# Fitting a nanobody to the helices of a bacterial toxin

A protein surface that mixes greasy and charged side chains is awkward to bind: a partner has to cover the first kind without cutting the second off from water and hydrogen bonds. This largely helical site, on a bacterial RelE/ParE family toxin from a type II toxin-antitoxin system, posed that problem for a nanobody. All structures and binding outcomes here were predicted, not measured.

The toxin: MRIQILDLAKEDLVAGYRFYEKQEAGLGAYFLRHLYTDIDGLAITAGTHLKPYRHFHRALSKRFPFAIFYTVEDKVVKVRAITDCCRRPSWIRRHLRGA

The starting nanobody: QVQLVESGGGLVQAGGSLRLSCAASGFLSRNDVVAWFRRAPGKEREFVAAIFGSGAFTFYTDSVKGRFTISRDHAKNTVSLQMNSLRPEDTAVYYCATNPGDDRYYYWGQGTRVTVSA

This is the structural model for those sequences.
């Protein structure tokens, strides 16, 4: 399947990069590399993940405590949000609405 | 190991343009992040822009968004930073850096100096 990363998810990746890069120079780049690898893997695994938040599939990052929320539309994997797993469910629901 | 060499720095007047280049002399995966950082006199190094994958994702610090464009030529193993509408505040030594494989830290180039005069 083809992968498209939508604007909210791009903003989430930037926020994650800044968060980790502030902790240690290079850790933000390491975060992006591994999140990109997890997202790229959805070309094969998309549609197999549970939907804990309405229509959104949730895949877990292999290296970081982050969840990747996506939908599958017309053979396209649309990555919609990327959130820290430590966020409360109410925050995640609000984030997924585009707030 | 990957070695990085920056080029393209120089003196330019405010409002001008420069194109920085970062040549890699080792293998870079399509999944490796390449970033530009800068250090202004008396300041700490700060993030400017990053690119990863085949060029599908780019990120910019807010102060350069819309003025700077990062791009990657995967076949030539180079990353470029096109800097337009330059301001005196952009004066700095610019470094390219990469985080290959499972390493947690950047491999850094030597830097190239950019001076923007009023």
């Amino acid at each position: 399947m083809r992968i498209q990363i939508l604007d909210l998810a791009k903003e989430d990746l930037v926020a994650g990069y800044r968060f980790y890069e502030k902790q240690e120079a290079g850790l933000g780049a390491y975060f992006l590399r591994h999140l990109y690898t997890d997202i790229d893997g959805l070309a094969i695994t998309a549609g197999t993940h549970l939907k804990p938040y309405r229509h959104f599939h949730r895949a877990l990052s292999k290296r970081f405590p982050f969840a990747i929320f996506y939908t599958v539309e017309d053979k396209v994997v649309k990555v919609r949000a990327i959130t820290d797993c430590c966020r409360r469910p109410s925050w995640i629901r609000r984030h997924l609405r585009g707030a | 190991q990957v070695q990085l060499v920056e080029s393209g720095g120089g003196l330019v007047q405010a409002g001008g343009s420069l194109r920085l280049s970062c040549a890699a002399s080792g293998f870079l995966s399509r999944n490796d992040v390449v970033a530009w950082f800068r250090r202004a006199p008396g300041k700490e190094r700060e993030f400017v822009a990053a690119i990863f994958g085949s060029g599908a994702f780019t990120f910019y610090t807010d102060s350069v968004k819309g003025r700077f464009t990062i791009s990657r030529d995967h076949a030539k193993n180079t990353v470029s930073l096109q800097m337009n509408s330059l301001r005196p505040e952009d004066t700095a030594v610019y470094y390219c850096a990469t985080n290959p494989g499972d390493d947690r830290y950047y491999y850094w180039g030597q830097g190239t100096r950019v001076t923007v005069s009023a």

Each round altered the incumbent, the best design up to that point. Numbering runs sequentially along each chain, not by an antibody scheme.

## 1. Position 57

Swapping F to P at position 57 gave poorer predicted binding. In the nanobody's CDR2 loop, F57 had rested against the toxin's I5 and Y36. Proline restricts the backbone and may have distorted the loop, but the variant could not be placed reliably. The start remained the incumbent.

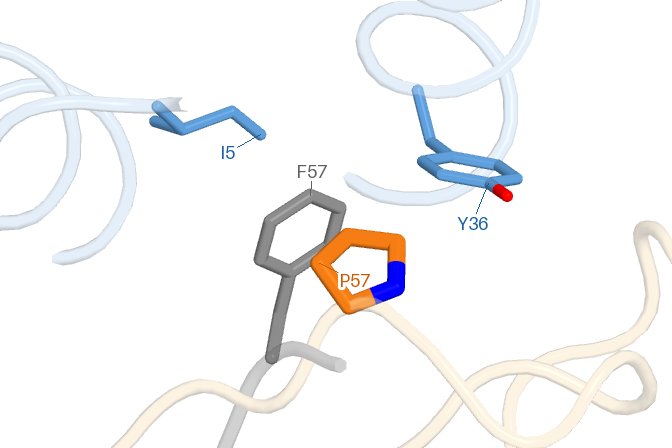
F to P at position 57, with the old side chain gray, the new one orange and toxin residues I5 and Y36 blue. These views use one predicted model apiece and draw its polar contacts as dashes; only those that persist from model to model count as bonds in the text.

## 2. Position 52

Modeled next, F to I at position 52 appeared to enhance binding greatly, and was kept. Both side chains lay against the toxin's L32 and Y36. The smaller isoleucine may have let the nanobody settle differently: its N31 gained hydrogen bonds to the toxin's T37 and D40.

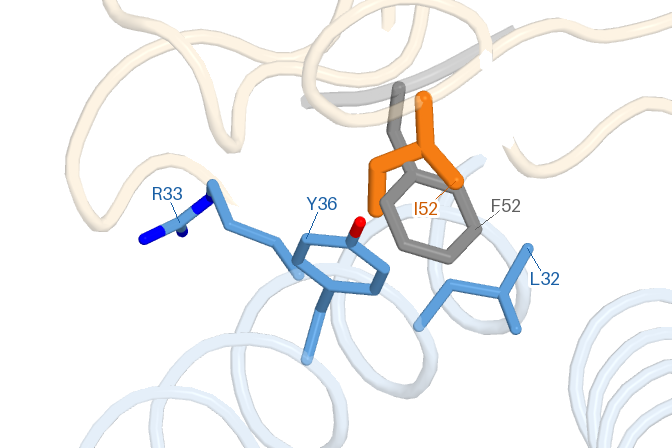
F to I at position 52, beside toxin L32, R33 and Y36.

## 3. Positions 30, 57 and 105

With R to S at position 30, F to L at 57 and Y to R at 105, predicted binding improved. L57 reached the toxin's K10, V14, L32 and Y36, whereas phenylalanine had met K10 and L13. Neither S30 nor R105 held a lasting contact, and R30's salt bridge to the toxin's D40 disappeared. All three swaps carried forward, their separate contributions unknown.

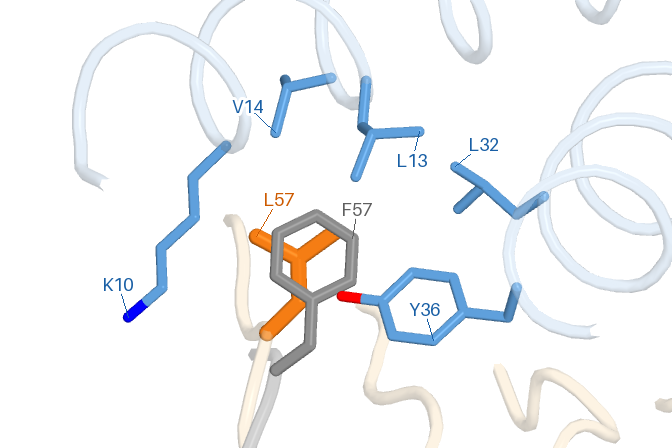
F to L at position 57, among toxin K10, L13, V14, L32 and Y36.

## 4. Position 99

The prediction for N to Q at position 99 suggested much poorer binding. In CDR3, glutamine kept asparagine's hydrogen bond to the toxin's G26 backbone and added one to that of Y30. Its extra length may have displaced neighbors, since the nanobody's Y106 lost its bond to the toxin's Y17.

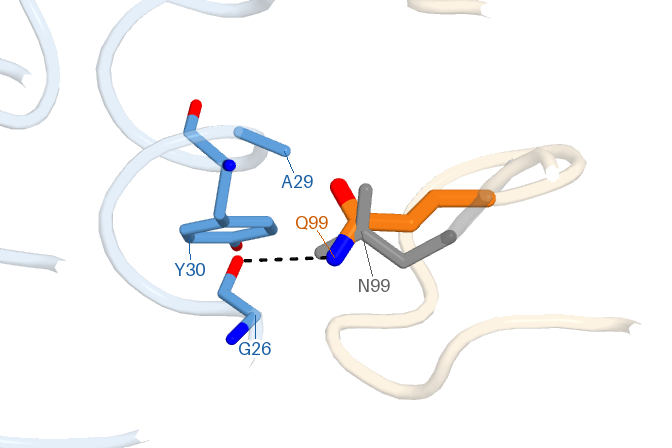
N to Q at position 99, near toxin G26, A29 and Y30.

## 5. Positions 57, 99 and 103

Modeled together, L to I at position 57, N to D at 99 and D to P at 103 appeared to impair binding severely. I57 traded the toxin's V14 and L32 for I5, D99 bonded to the toxin's backbone at Y30 and R33 instead of G26, and P103 made no stable contact. No single swap could be blamed.

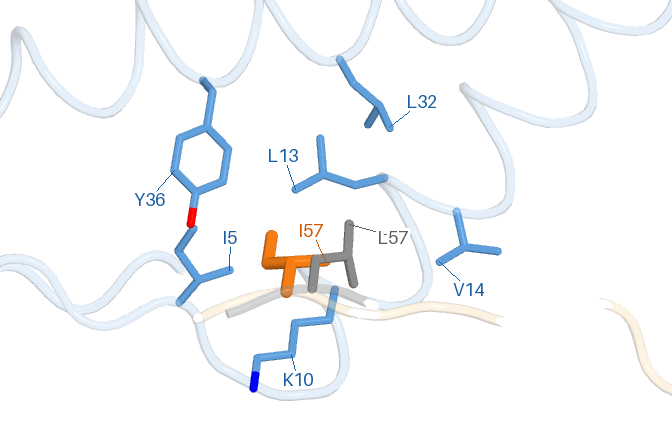
L to I at position 57, among toxin I5, K10, L13, V14, L32 and Y36.

## 6. Position 106

When Y to N at position 106 entered the incumbent, predicted binding weakened sharply. This CDR3 tyrosine had spread across the toxin's E21, A25, G26 and A29 while hydrogen-bonding to Y17 and E21. The shorter asparagine reached only G26.

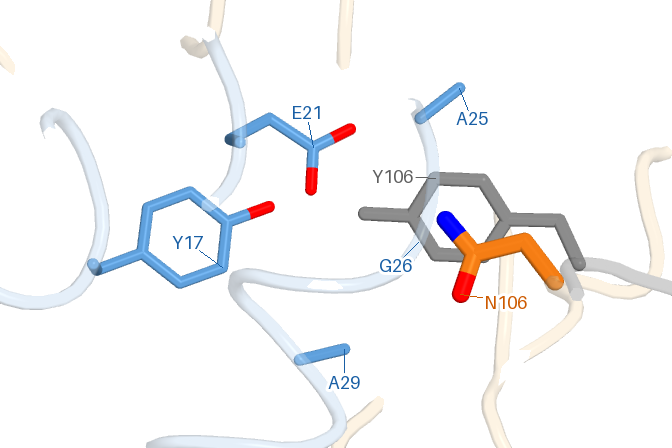
Y to N at position 106, facing toxin Y17, E21, A25, G26 and A29.

## 7. Position 32

Evaluating D to G at position 32 suggested far poorer binding in the model. The CDR1 aspartate had formed a salt bridge with the toxin's R33, which glycine merely grazed. Removing the side chain may also have loosened the loop.

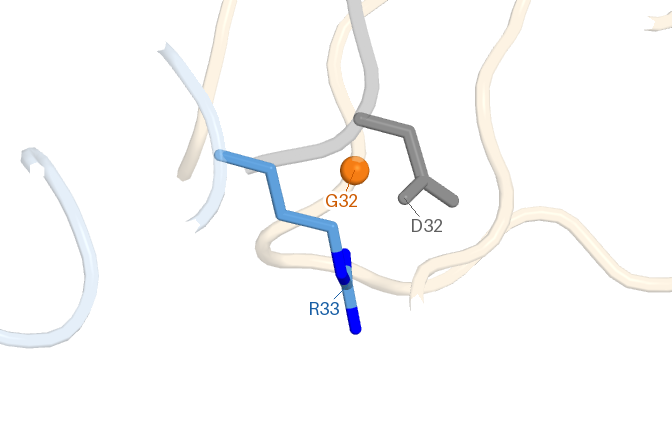
D to G at position 32, beside toxin R33.

## 8. Position 99

Modeled alone, N to D at position 99 appeared to impair binding badly. The hydrogen bond to the toxin's G26 backbone vanished, leaving only glancing contacts. Aspartate matches asparagine in size but lacks its hydrogen-bond donor, a likely cause.

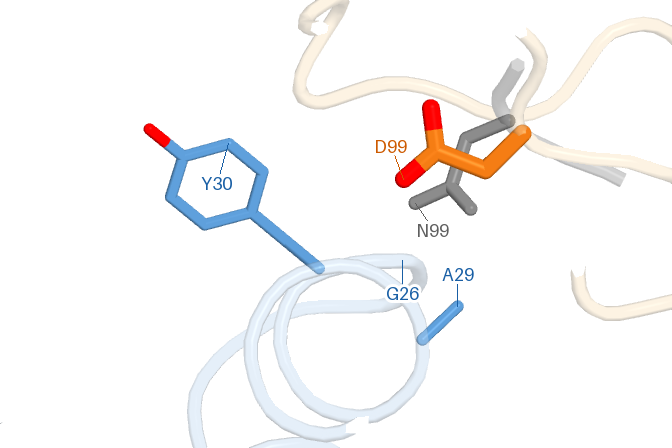
N to D at position 99, near toxin G26, A29 and Y30.

## 9. Position 100

Introducing P to M at position 100 improved predicted binding, making a new incumbent. Proline had made no regular contact, and methionine only brushed the toxin's R33. However, the nanobody's N99 and D103 gained hydrogen bonds to that arginine, even as D32 lost its salt bridge to it. Removing proline perhaps freed CDR3 to close around R33.

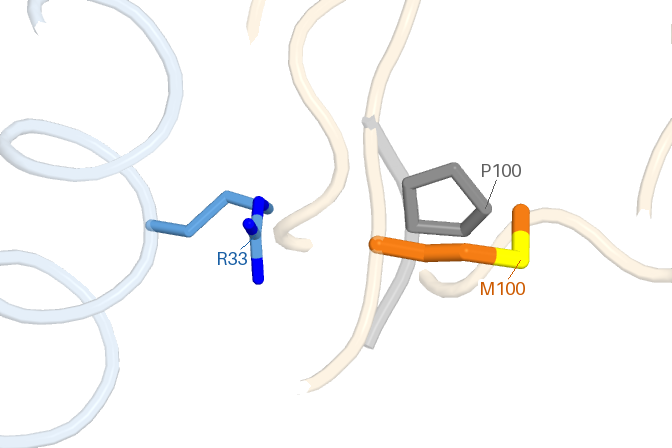
P to M at position 100, beside toxin R33.

## 10. Position 31

The calculation for N to R at position 31 pointed to much poorer binding. Asparagine had leaned on the toxin's Y36 and hydrogen-bonded to D40. Arginine made a salt bridge with D40 but left Y36, suggesting that fit mattered more than charge pairing.

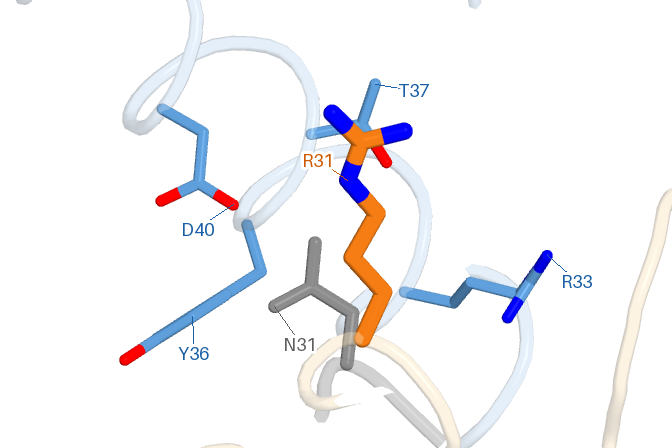
N to R at position 31, near toxin R33, Y36, T37 and D40.

## 11. Position 31

In the model, N to M at position 31 appeared to hurt binding greatly. Methionine touched the toxin's Y36 and D40 but lost the hydrogen bond. A greasy chain was probably a poor neighbor for that carboxylate.

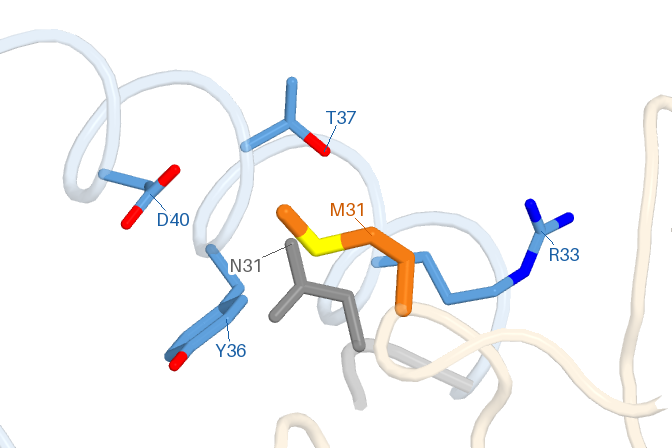
N to M at position 31, near toxin R33, Y36, T37 and D40.

## 12. Position 106

With Y to L at position 106, predicted binding fell steeply. Leucine kept only the contact with the toxin's G26 and could not hydrogen-bond to Y17 or E21. Hydrophobicity alone seemed insufficient.

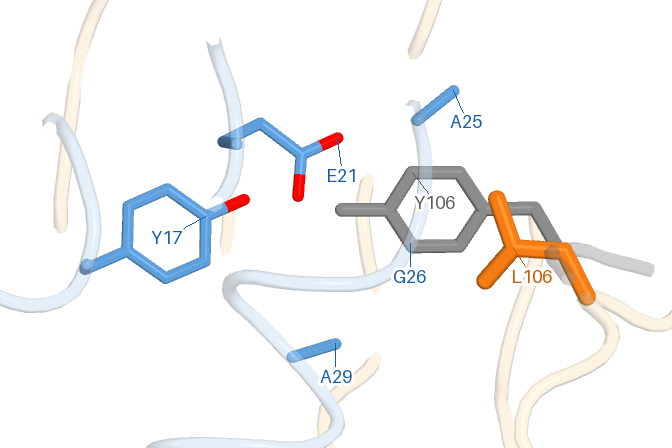
Y to L at position 106, facing toxin Y17, E21, A25, G26 and A29.

## 13. Positions 52, 100 and 104

The prediction for I to M at position 52, M to W at 100 and R to I at 104 suggested poorer binding. M52 lost the toxin's L32, W100 left R33, and I104 added L27 while retaining Y30. The hydrogen bonds gained in round 9 also disappeared, though which swap was responsible remained unclear.

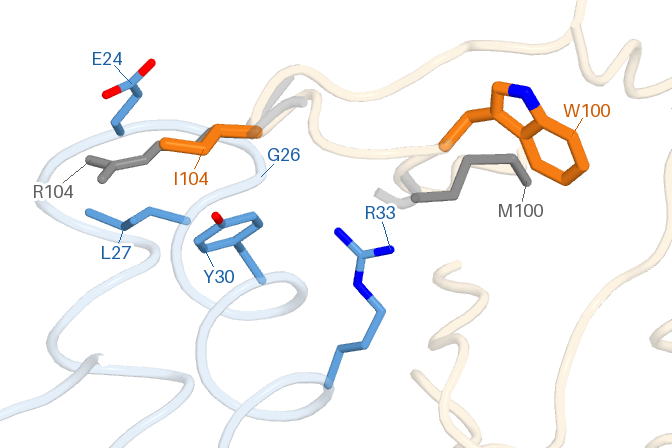
R to I at position 104 and M to W at 100, near toxin E24, G26, L27, Y30 and R33.

## 14. Position 57

Once modeled, L to K at position 57 appeared to damage binding heavily. Leucine had nestled among the toxin's K10, V14 and Y36. A positive charge near K10 might be repelled, but without a trustworthy bound structure that remained a guess.

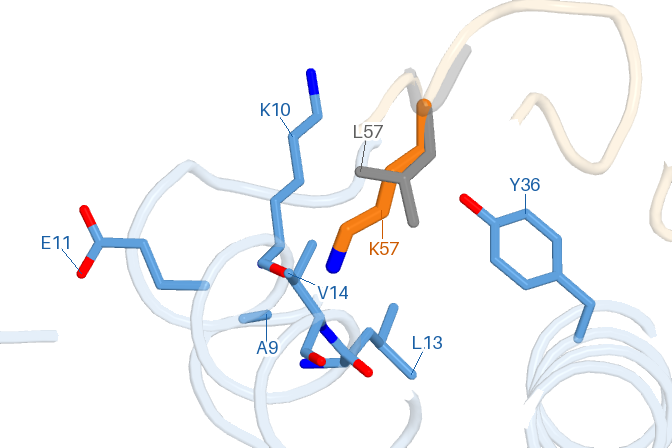
L to K at position 57, laid onto the incumbent's pose near toxin K10, L13, V14 and Y36.

## 15. Position 106

When Y to N at position 106 was tried in the incumbent now carrying M100, predicted binding was far weaker. No dependable arrangement emerged, but losing tyrosine's hold on the toxin's Y17 and E21 was a plausible reason.

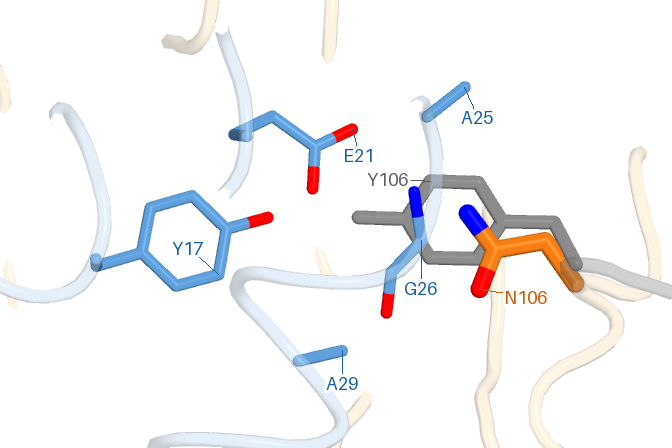
Y to N at position 106, with toxin Y17, E21, A25, G26 and A29.

## 16. Positions 32, 104 and 106

Combining D to E at position 32, R to W at 104 and Y to L at 106 gave much poorer computed binding. E32 only skimmed the toxin's R33, while W104 gained contacts with the toxin's E24 and L27. L106 again lacked tyrosine's hydrogen bonds, and its companions did not rescue it.

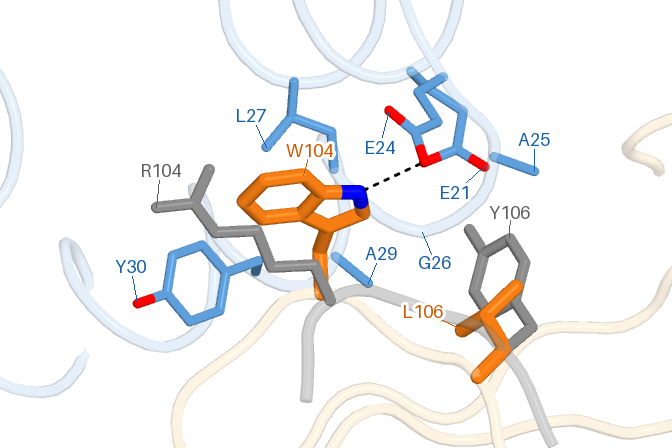
R to W at position 104 and Y to L at 106, near toxin E21, E24, A25, G26, L27 and Y30.

## 17. Positions 57, 58 and 103

Modeled as a set, L to F at position 57, T to S at 58 and D to Y at 103 appeared to impair binding. F57 exchanged the toxin's Y36 for L13, position 58 stayed off the interface, and Y103 lost a backbone hydrogen bond to the toxin's R33. Either lost contact could have contributed.

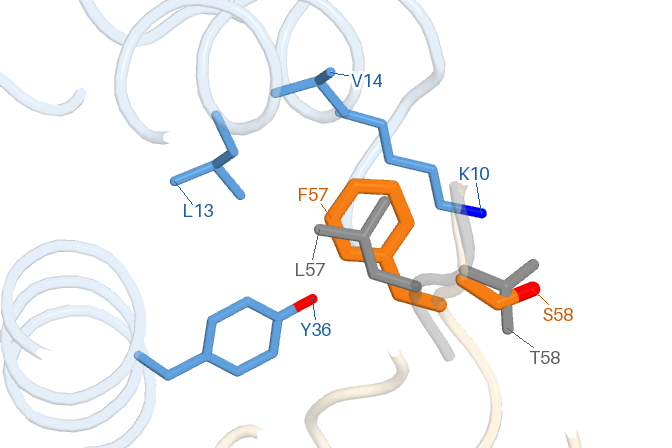
L to F at position 57 and T to S at 58, near toxin K10, L13, V14 and Y36.

## What this toxin wants from a binder

The best design came from round 9 and was predicted to bind far better than the start. It carried the new residues S30, I52, L57, M100 and R105.

Its sequence: QVQLVESGGGLVQAGGSLRLSCAASGFLSSNDVVAWFRRAPGKEREFVAAIIGSGALTFYTDSVKGRFTISRDHAKNTVSLQMNSLRPEDTAVYYCATNMGDDRRYYWGQGTRVTVSA

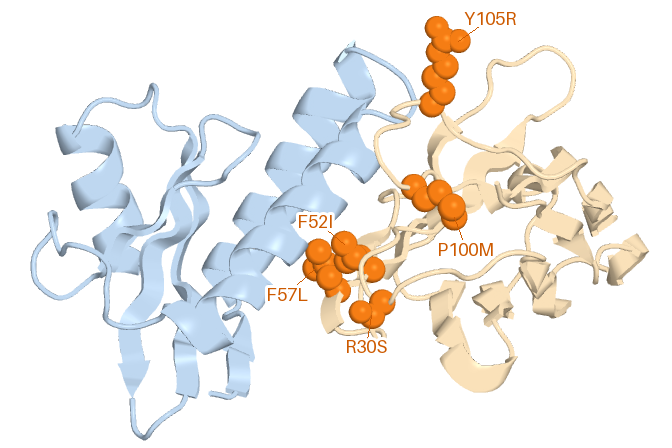
The final complex, with the toxin pale blue, the nanobody pale orange and side chains that differ from the start as orange spheres.

The predictions favored compact hydrophobic side chains in CDR2: isoleucine at 52 against the toxin's L32 and Y36 and, less certainly, leucine at 57 beside the toxin's K10 and V14. At 106 they favored tyrosine, which supplied both a broad ring and hydrogen bonds to the toxin's Y17 and E21.

At the polar contacts they preferred short side chains: asparagine at 31 for the toxin's D40, asparagine at 99 for its G26 backbone, and aspartate at 32 beside its R33. Methionine at 100 seemed to help indirectly, through CDR3's bonds to that arginine.

They argued against proline or lysine at 57, glycine at 32, smaller replacements at 106, and longer or charged residues at 31 and 99, even when these offered a new hydrogen bond or salt bridge.